The surface this nanobody covers on its target, a CAP domain-containing protein, combines an exposed strand edge, two tryptophans, a short helix and an acidic loop.

Target sequence: MVNTERARQGCKPVTVNAKLQAAAQAHSDDMAARNYYEHDTPEGVGPGARMTAAGYHWSTWGENIYKSPKDAQTAMDGWMKSPGHRDNILNCAFKEIGVGINMSANGPWWTQDFGAAS

Starting binder: QLQLVESGGGLVQPGGSLRLSCEASGFTSSVNYLGWYRQAPGKQRELVAFITSKGSTYYADSVKGRFTISRDNAKNTVYLQMNSLRPEDTAIYYCAAEGRSPYTGTQYWGKGTPVTVSS

Predicted starting complex, target first:
């Protein structure tokens, strides 16, 4: 899904990075466990800090989050309708992606982390 | 324009202390990520410590208990207090900051301040 939209923009495809995936999964899990819907944790830890703590050394990052979509197509459709979220998906500078999903009853919770390594 | 200016580096004997400073200009008052990296000759740049706008800190295992990161939000300045310095701490130390918008961030770097720990 992501790489199909990126090809229409003329961007190279992103590849999965395990460290970004771990960071994205941990954020989805934390949002579910503590019932908040924000890029920053209640402690003020943002996406860049989480990616760095996971060992991913970015020069630039992007993050999309979404609460409630029950499948990937619904999440993707919603992000593509939002200019800020769409801009992350279509940003040709990003080389790598990680996705985290938590299917708890108060969700589901989706996190999509993009990066370009420094 | 975002700028980062490091100071406080120098030559120190093993067991000594140094305090690095990094003044950030052009940033808003709530820079989410301020930190320090270092690069020894022939090695990759590595994270040393970072601090968030709300004061959460992270330290690399190699410096825990010896280095302390702090920030002064009024001055947009981050500090790294380096105690019990060892020869392996010898490196160029770079200040790092995040230029952030709602859904994205970009890493900014200072020019670096050299630290040498040697007898």
């Amino acid at each position: 899904m992501v790489n199909t939209e990126r090809a229409r923009q003329g961007c190279k495809p992103v590849t999965v990075n395990a460290k970004l995936q771990a960071a994205a999964q941990a954020h989805s899990d934390d949002m579910a466990a503590r019932n908040y819907y924000e890029h920053d944790t209640p402690e003020g830890v943002g996406p860049g800090a989480r990616m760095t703590a996971a060992g991913y050394h970015w020069s630039t990052w992007g993050e999309n989050i979404y609460k409630s979509p029950k499948d990937a197509q619904t999440a993707m459709d919603g992000w593509m309708k939002s200019p800020g979220h769409r801009d992350n998906i279509l940003n040709c500078a990003f080389k790598e992606i990680g996705v985290g999903i938590n299917m708890s009853a108060n969700g589901p919770w989706w996190t999509q982390d993009f990066g370009a390594a420094s | 324009q975002l700028q980062l200016v490091e100071s406080g580096g120098g030559l120190v004997q093993p067991g000594g202390s140094l305090r690095l400073s990094c003044e950030a200009s052009g940033f808003t008052s709530s820079v989410n990520y301020l930190g320090w990296y270092r690069q020894a000759p022939g090695k990759q740049r590595e994270l040393v410590a970072f601090i968030t706008s709300k004061g959460s800190t992270y330290y690399a295992d190699s410096v825990k208990g010896r280095f302390t990161i702090s920030r002064d939000n009024a001055k947009n300045t981050v500090y790294l207090q380096m105690n019990s310095l060892r020869p392996e701490d010898t490196a160029i130390y770079y200040c790092a900051a995040e230029g952030r918008s709602p859904y994205t961030g970009t890493q900014y770097w200072g020019k670096g301040t050299p630290v040498t720990v040697s007898s």

Numbering runs sequentially along each chain, not by an antibody scheme. All structures and binding effects here are computed, not measured.

## Round 1: R100M+Y103A+T106V+Q107L

In the binder's CDR3 loop, Arg100 forms a salt bridge with target Asp40, and Tyr103 rests against target His39, Gly84 and His85. Binder Thr106 and Gln107 follow the target strand.

In this variant, the binder's predicted hold is weaker. No reliable pose emerges, and losing the salt bridge or the aromatic ring may be why.

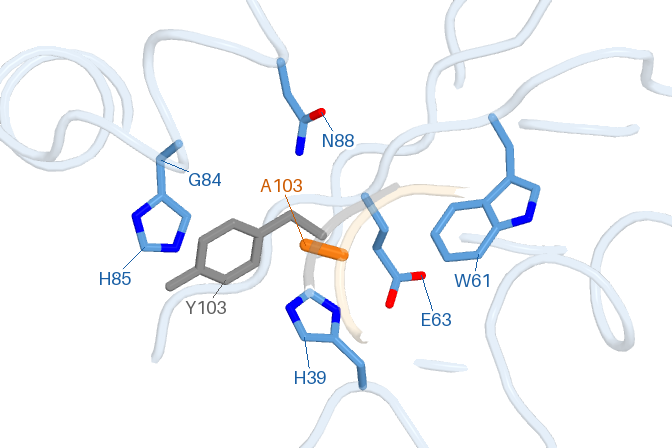
Y103A near target His39, Gly84 and His85, with the old side chain gray, the new one orange and target residues blue. Throughout, dashed lines are the polar contacts of just the one model drawn; the text follows the consensus of the predictions, so the two can differ.

## Round 2: Y33F+T52S+R100S+T106A

Binder Tyr33 hydrogen-bonds to target Thr52, while the binder's own Thr52 touches target Val45. They change alongside Arg100 and Thr106.

Predicted binding strength shrinks sharply. The binder has no clear placement, and the missing arginine is again a suspect.

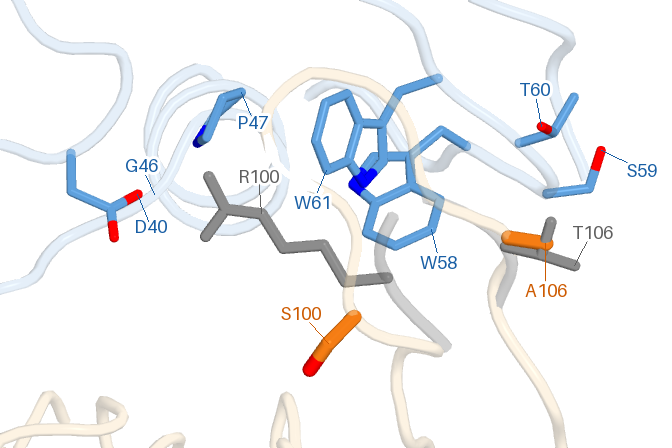
R100S+T106A near target Asp40, Trp58 and Trp61.

## Round 3: Q107M

Binder Gln107 lies against target Trp58 and Ser59, pairing backbones with the serine.

Introducing Q107M increases predicted affinity, making this the current lead. Those contacts survive, though binder Thr52 slips off target Val45. Flexible, nonpolar methionine probably suits the tryptophan better than an amide does.

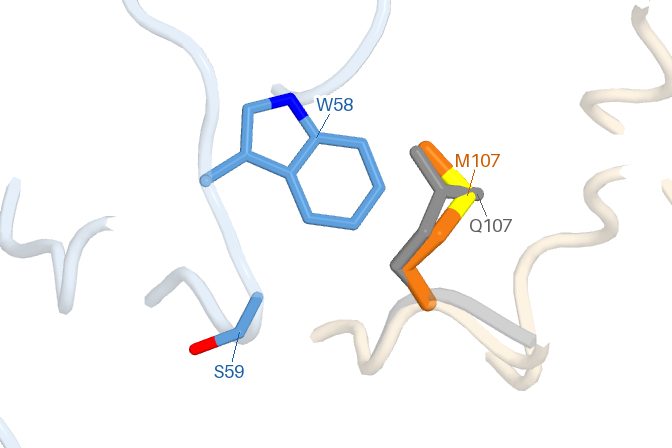
Q107M beside target Trp58 and Ser59.

## Round 4: R100E

This edit reverses the charge of binder Arg100, which pairs with target Asp40 and leans on Trp61.

The result is modelled as a far looser binder than the current lead, with no dependable pose. Glutamate likely turns attraction to the aspartate into repulsion.

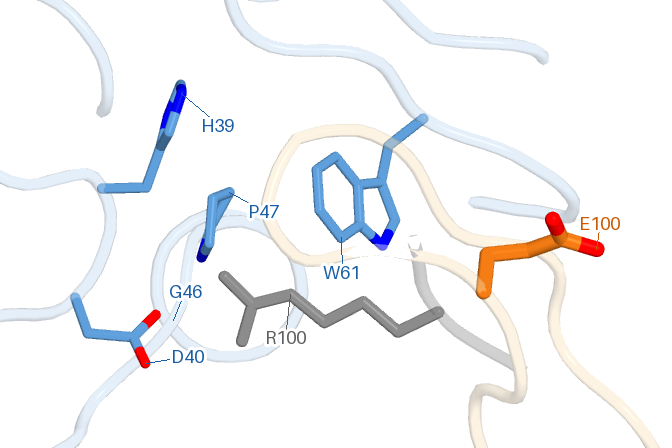
R100E near target Asp40 and Trp61.

## Round 5: P102N+Y103D+T104M+M107Y

Binder Pro102 and Tyr103 sit by target His39, Thr104 hydrogen-bonds to the backbone of target Trp61, and Met107 covers target Trp58.

Basically, these edits push predicted binding steeply downward. Without a trustworthy pose, the contacts cannot say which is responsible.

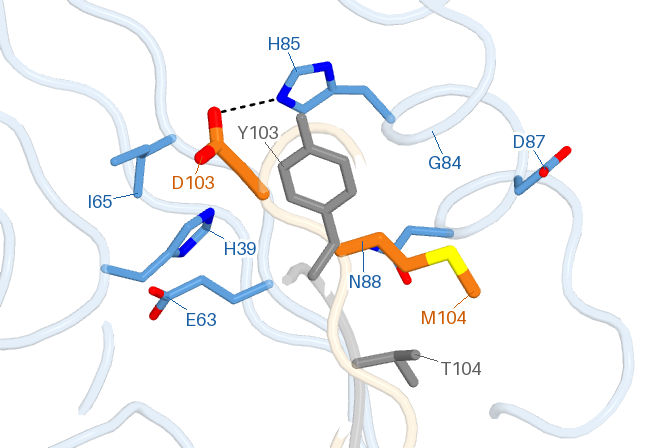
Y103D+T104M near target His39, Glu63 and Asn88.

## Round 6: K54R+P102G+Y103N+T104R

Binder Lys54 touches target Glu43 and Gly44. The other edits revisit the CDR3 stretch facing target His39 and Trp61.

The computed interface is likely better, and this becomes the current lead. Binder Asn103 keeps the backbone pairing with target Glu63, adding hydrogen bonds to that backbone and to target Asn64. Arg54 bonds to the backbone of target Pro42, while Gly102 and Arg104 contribute little contact. The new polar bonds may explain the gain, but no edit is isolated.

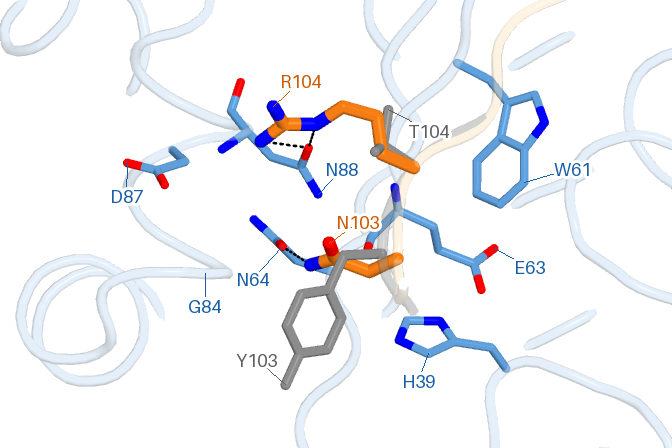
Y103N+T104R near target Trp61, Glu63 and Asn64.

## Round 7: N32D+F50L+R54K+N103V

Binder Asn32 grazes target Asp40, and Phe50 covers Ala49 and Thr52 on the target helix. Arg54 and Asn103 make their newly gained hydrogen bonds.

In this variant, the predicted hold is weaker. Those side-chain bonds vanish, Leu50 loses target Ala49, and Asp32 puts a negative charge beside target Asp40. Any of these could contribute.

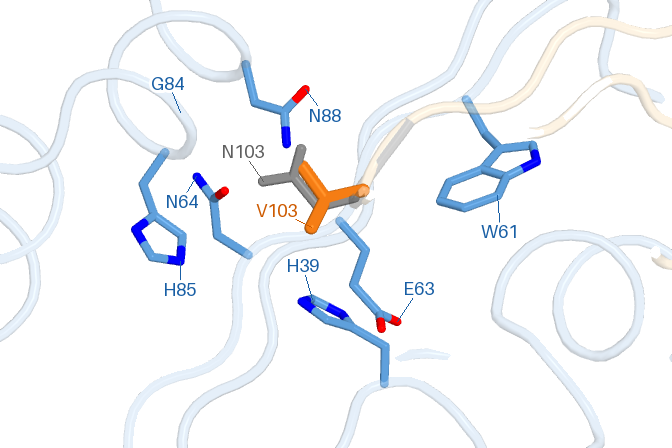
N103V near target His39, Glu63 and Asn64.

## Round 8: S53N+R100K+R104T+G105I

Binder Ser53 and Arg104 make little contact, whereas Arg100 holds the salt bridge and the Gly105 backbone bonds to target Thr60 and Trp61.

Computed binding strength shrinks dramatically, leaving the pose uncertain. Isoleucine may crowd the strand, and lysine may not reproduce arginine's geometry despite sharing its charge.

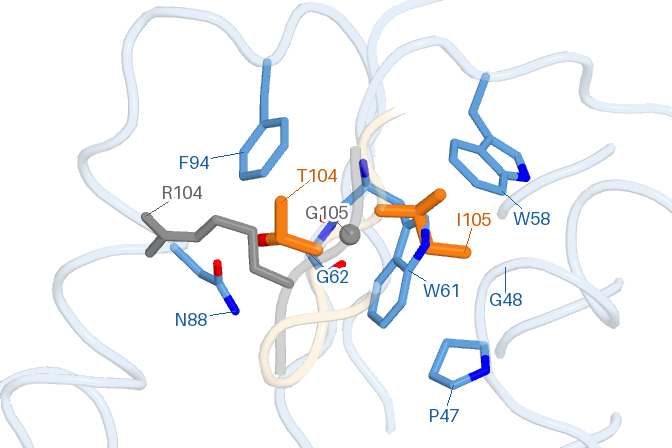
R104T+G105I laid onto the earlier design's pose, near target Trp61, Gly62 and Asn88.

## Round 9: T52W+S53H+R100L+N103Q

Binder Thr52 and Ser53 are peripheral, while Arg100 and Asn103 engage target Asp40 and Glu63, respectively.

Introducing these edits greatly decreases predicted affinity. No convincing complex appears. Leucine cannot form the salt bridge, and the added bulk elsewhere may fit poorly.

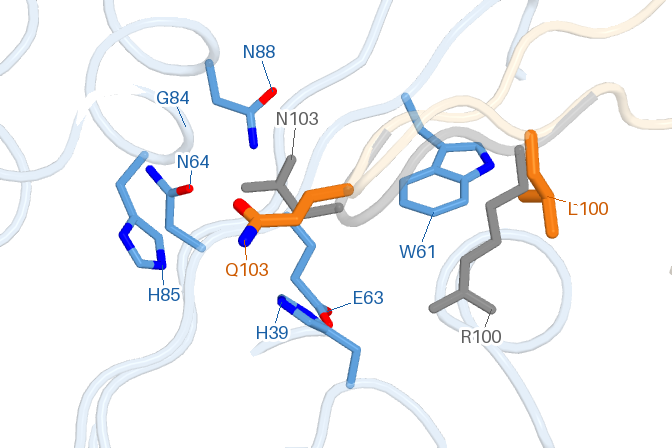
N103Q+R100L near target His39, Trp61 and Glu63.

## Round 10: Y33F+F50M+R104S+T106L

Binder Tyr33 and Phe50 press against the target helix, while Arg104 and Thr106 skim the strand.

This variant is expected to bind more loosely than the current lead. Phe33 has no lasting contact, Met50 retains only target Ala49, and binder Tyr58 leaves target Ala53. Binder Asn103 also rearranges its hydrogen bonds. Thinner packing on the helix is a plausible cause.

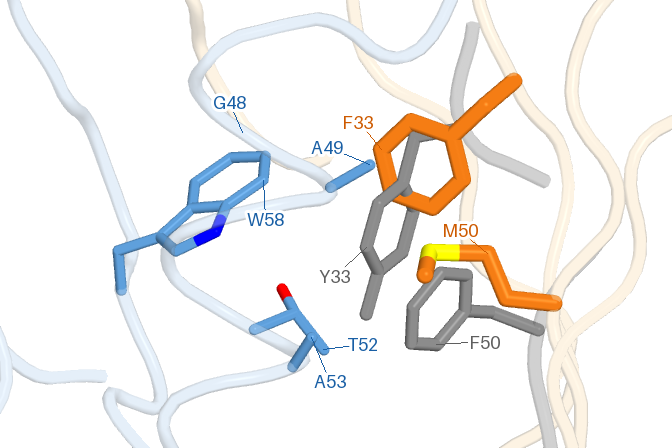
Y33F+F50M near target Ala49, Thr52 and Ala53.

## Round 11: E98W+R100V+G105S+M107N

Binder Glu98 touches both target tryptophans and hydrogen-bonds to Trp61. Arg100 supplies the salt bridge, and Gly105 and Met107 pair with the target strand.

Basically, this set pushes predicted binding far downward. The pose is unresolved, perhaps because several anchors change at once.

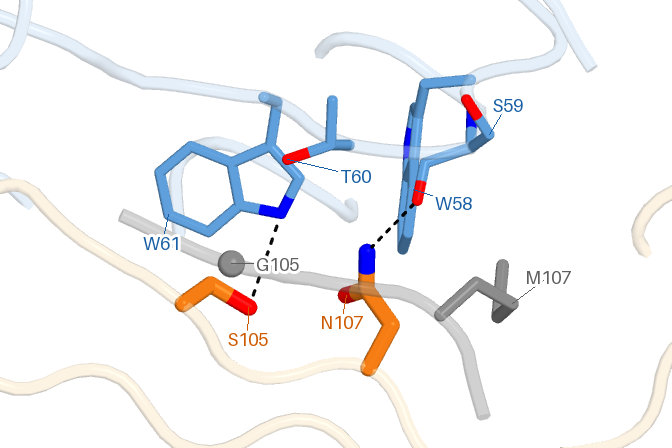
G105S+M107N along target Trp58, Ser59, Thr60 and Trp61.

## Round 12: N32R

Binder Asn32 only brushes target Asp40, Gly44 and Gly46.

The modelled interface is likely about as good as that of the current lead, which stays. Arg32 gains a salt bridge to target Asp40. It may add little because binder Arg100 already serves that charge.

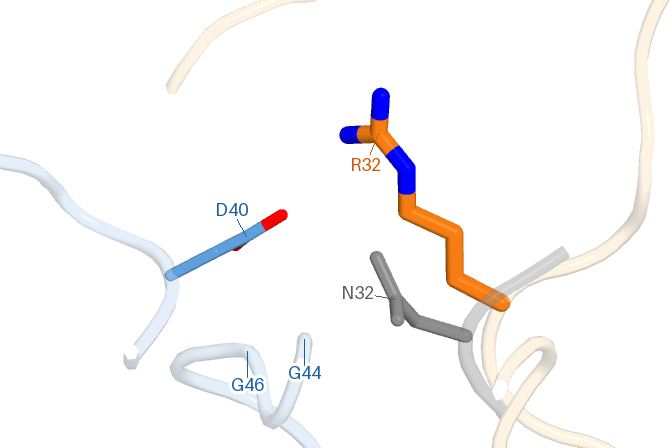
N32R near target Asp40, Gly44 and Gly46.

## Round 13: N32A+Y58H+E98D+N103D

Besides the peripheral Asn32, these edits replace binder Tyr58 on target Ala53, Glu98 on the tryptophans, and Asn103 by target Glu63.

The predicted hold is essentially unchanged, so the edits are not kept. Ala32 sits free, His58 and Asp98 preserve their predecessors' contacts, and binder Phe50 reaches target Ala53. Asp103 keeps its backbone pairing, but its side chain now bonds to target Asn88. Gains and losses may balance.

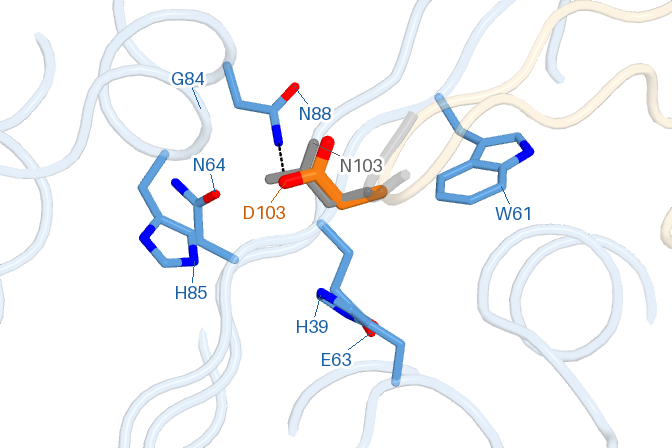
N103D near target His39, Glu63 and Asn88.

## Round 14: R104T

Binder Arg104 lightly contacts target Trp61, Gly62 and the area around Asn88.

Predicted binding strength persists, and the current lead stays. Thr104 hydrogen-bonds to target Asn88, while binder Asn103 trades its side-chain bonds for one to target His39. Arginine therefore seems dispensable here.

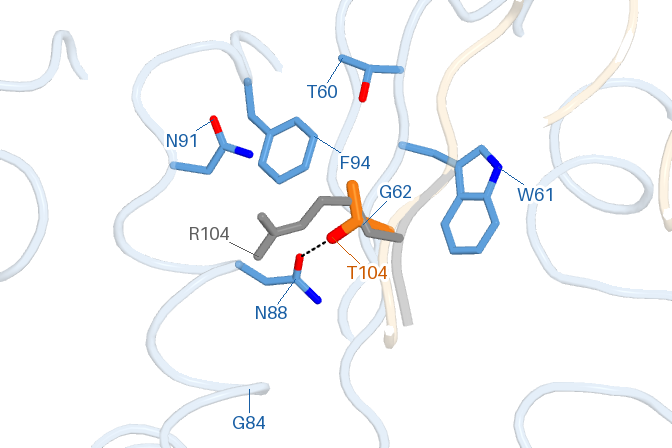
R104T near target Trp61, Gly62 and Asn88.

## Round 15: Y33F+S56V+Y58H+E98D

Binder Tyr33 and Tyr58 lie on the target helix, Ser56 grazes target Val45, and Glu98 meets the tryptophans.

Introducing these edits increases predicted affinity, and the variant becomes the current lead. Val56 settles against target Val45, Phe33 covers target Ala49 and Thr52, and His58 and Asp98 maintain the earlier contacts. Binder Tyr37 gains a hydrogen bond to target His57, and Phe50 reaches target Ala53.

Better nonpolar packing may be the reason, though no single edit can take credit. Phe33 lost contact alongside Met50 in round 10, so its fit may depend on its neighbors.

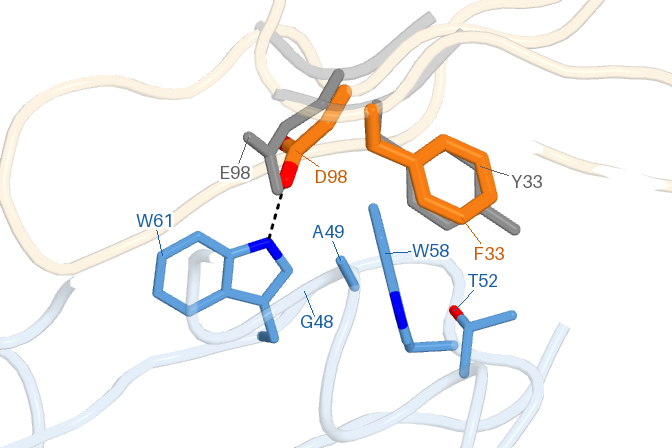
Y33F+E98D near target Ala49, Thr52, Trp58 and Trp61.

## Round 16: F33R+R54K+D98S+G102H

Binder Phe33 covers the helix and Arg54 bonds to target Pro42. Asp98 bonds to target Trp61, which Gly102 just reaches.

The result is predicted to bind far more loosely than the current lead, with no settled pose. A charge against the helix and lost tryptophan contacts are possible causes.

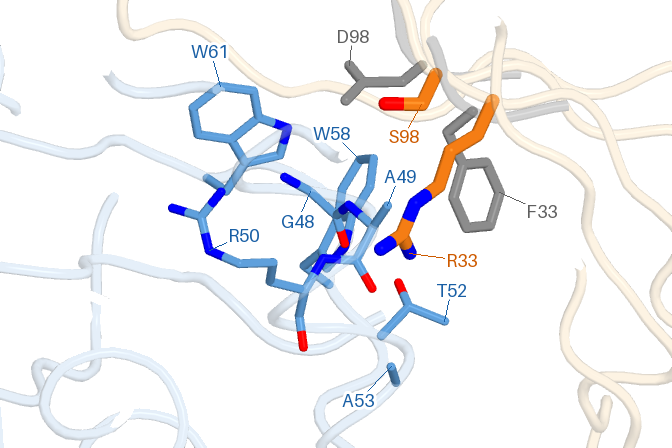
F33R+D98S laid onto the earlier design's pose, near target Ala49, Thr52 and Trp61.

## Round 17: H58V+R100Y+R104Y+M107R

Binder His58 touches target Ala53, Arg100 pairs with target Asp40, and Arg104 and Met107 lie along the strand.

Basically, these edits push predicted binding sharply downward. Val58 loses contact, Tyr104 reaches target Thr60 and Phe94, and Arg107 keeps methionine's partners. Tyr100 hydrogen-bonds to target Asp40, probably a poor substitute for a salt bridge.

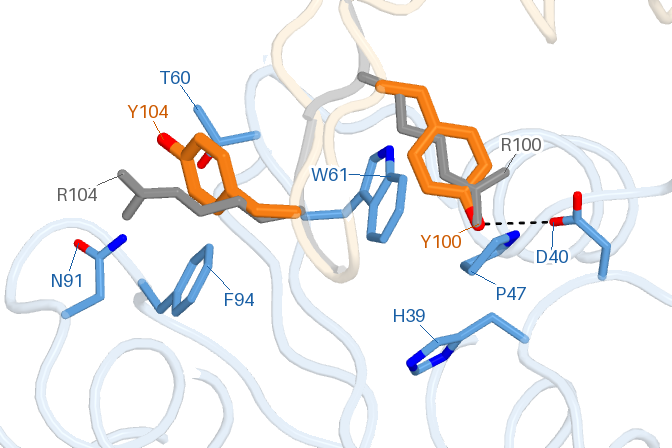
R100Y+R104Y near target Asp40, Thr60, Trp61 and Phe94.

## What this target wants

The best design comes from round 15 and carries Y33F+K54R+S56V+Y58H+E98D+P102G+Y103N+T104R+Q107M. It is predicted to bind far better than the starting nanobody, with a confidently modelled interface.

Final binder: QLQLVESGGGLVQPGGSLRLSCEASGFTSSVNFLGWYRQAPGKQRELVAFITSRGVTHYADSVKGRFTISRDNAKNTVYLQMNSLRPEDTAIYYCAADGRSGNRGTMYWGKGTPVTVSS

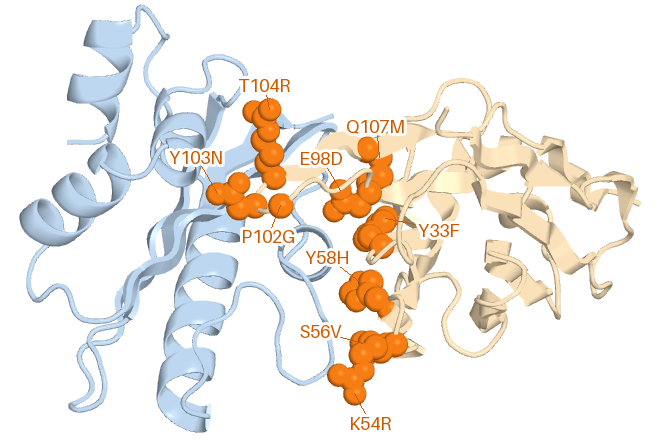
The final complex, with the target pale blue, the binder pale orange and side chains that differ from the start as orange spheres.

The predictions favor a CDR3 whose backbone pairs with the target strand through binder positions 103, 105 and 107. A small polar residue suits 103, glycine is the safest choice at 105, and methionine suits 107 beside target Trp58. Binder Arg100 appears central: every variant replacing it fares worse, although only the charge reversal is tested alone. Either acidic side chain serves at binder position 98, bonding to target Trp61.

Against the helix and loop, the predictions favor aromatic rings at binder positions 33, 50 and 58, accompanied in the best design by Val56 and Arg54. Binder positions 32 and 104 are more forgiving. The changes to avoid appear to be putting negative charge near target Asp40, crowding the strand at binder position 105, and thinning the aromatic cover over the helix.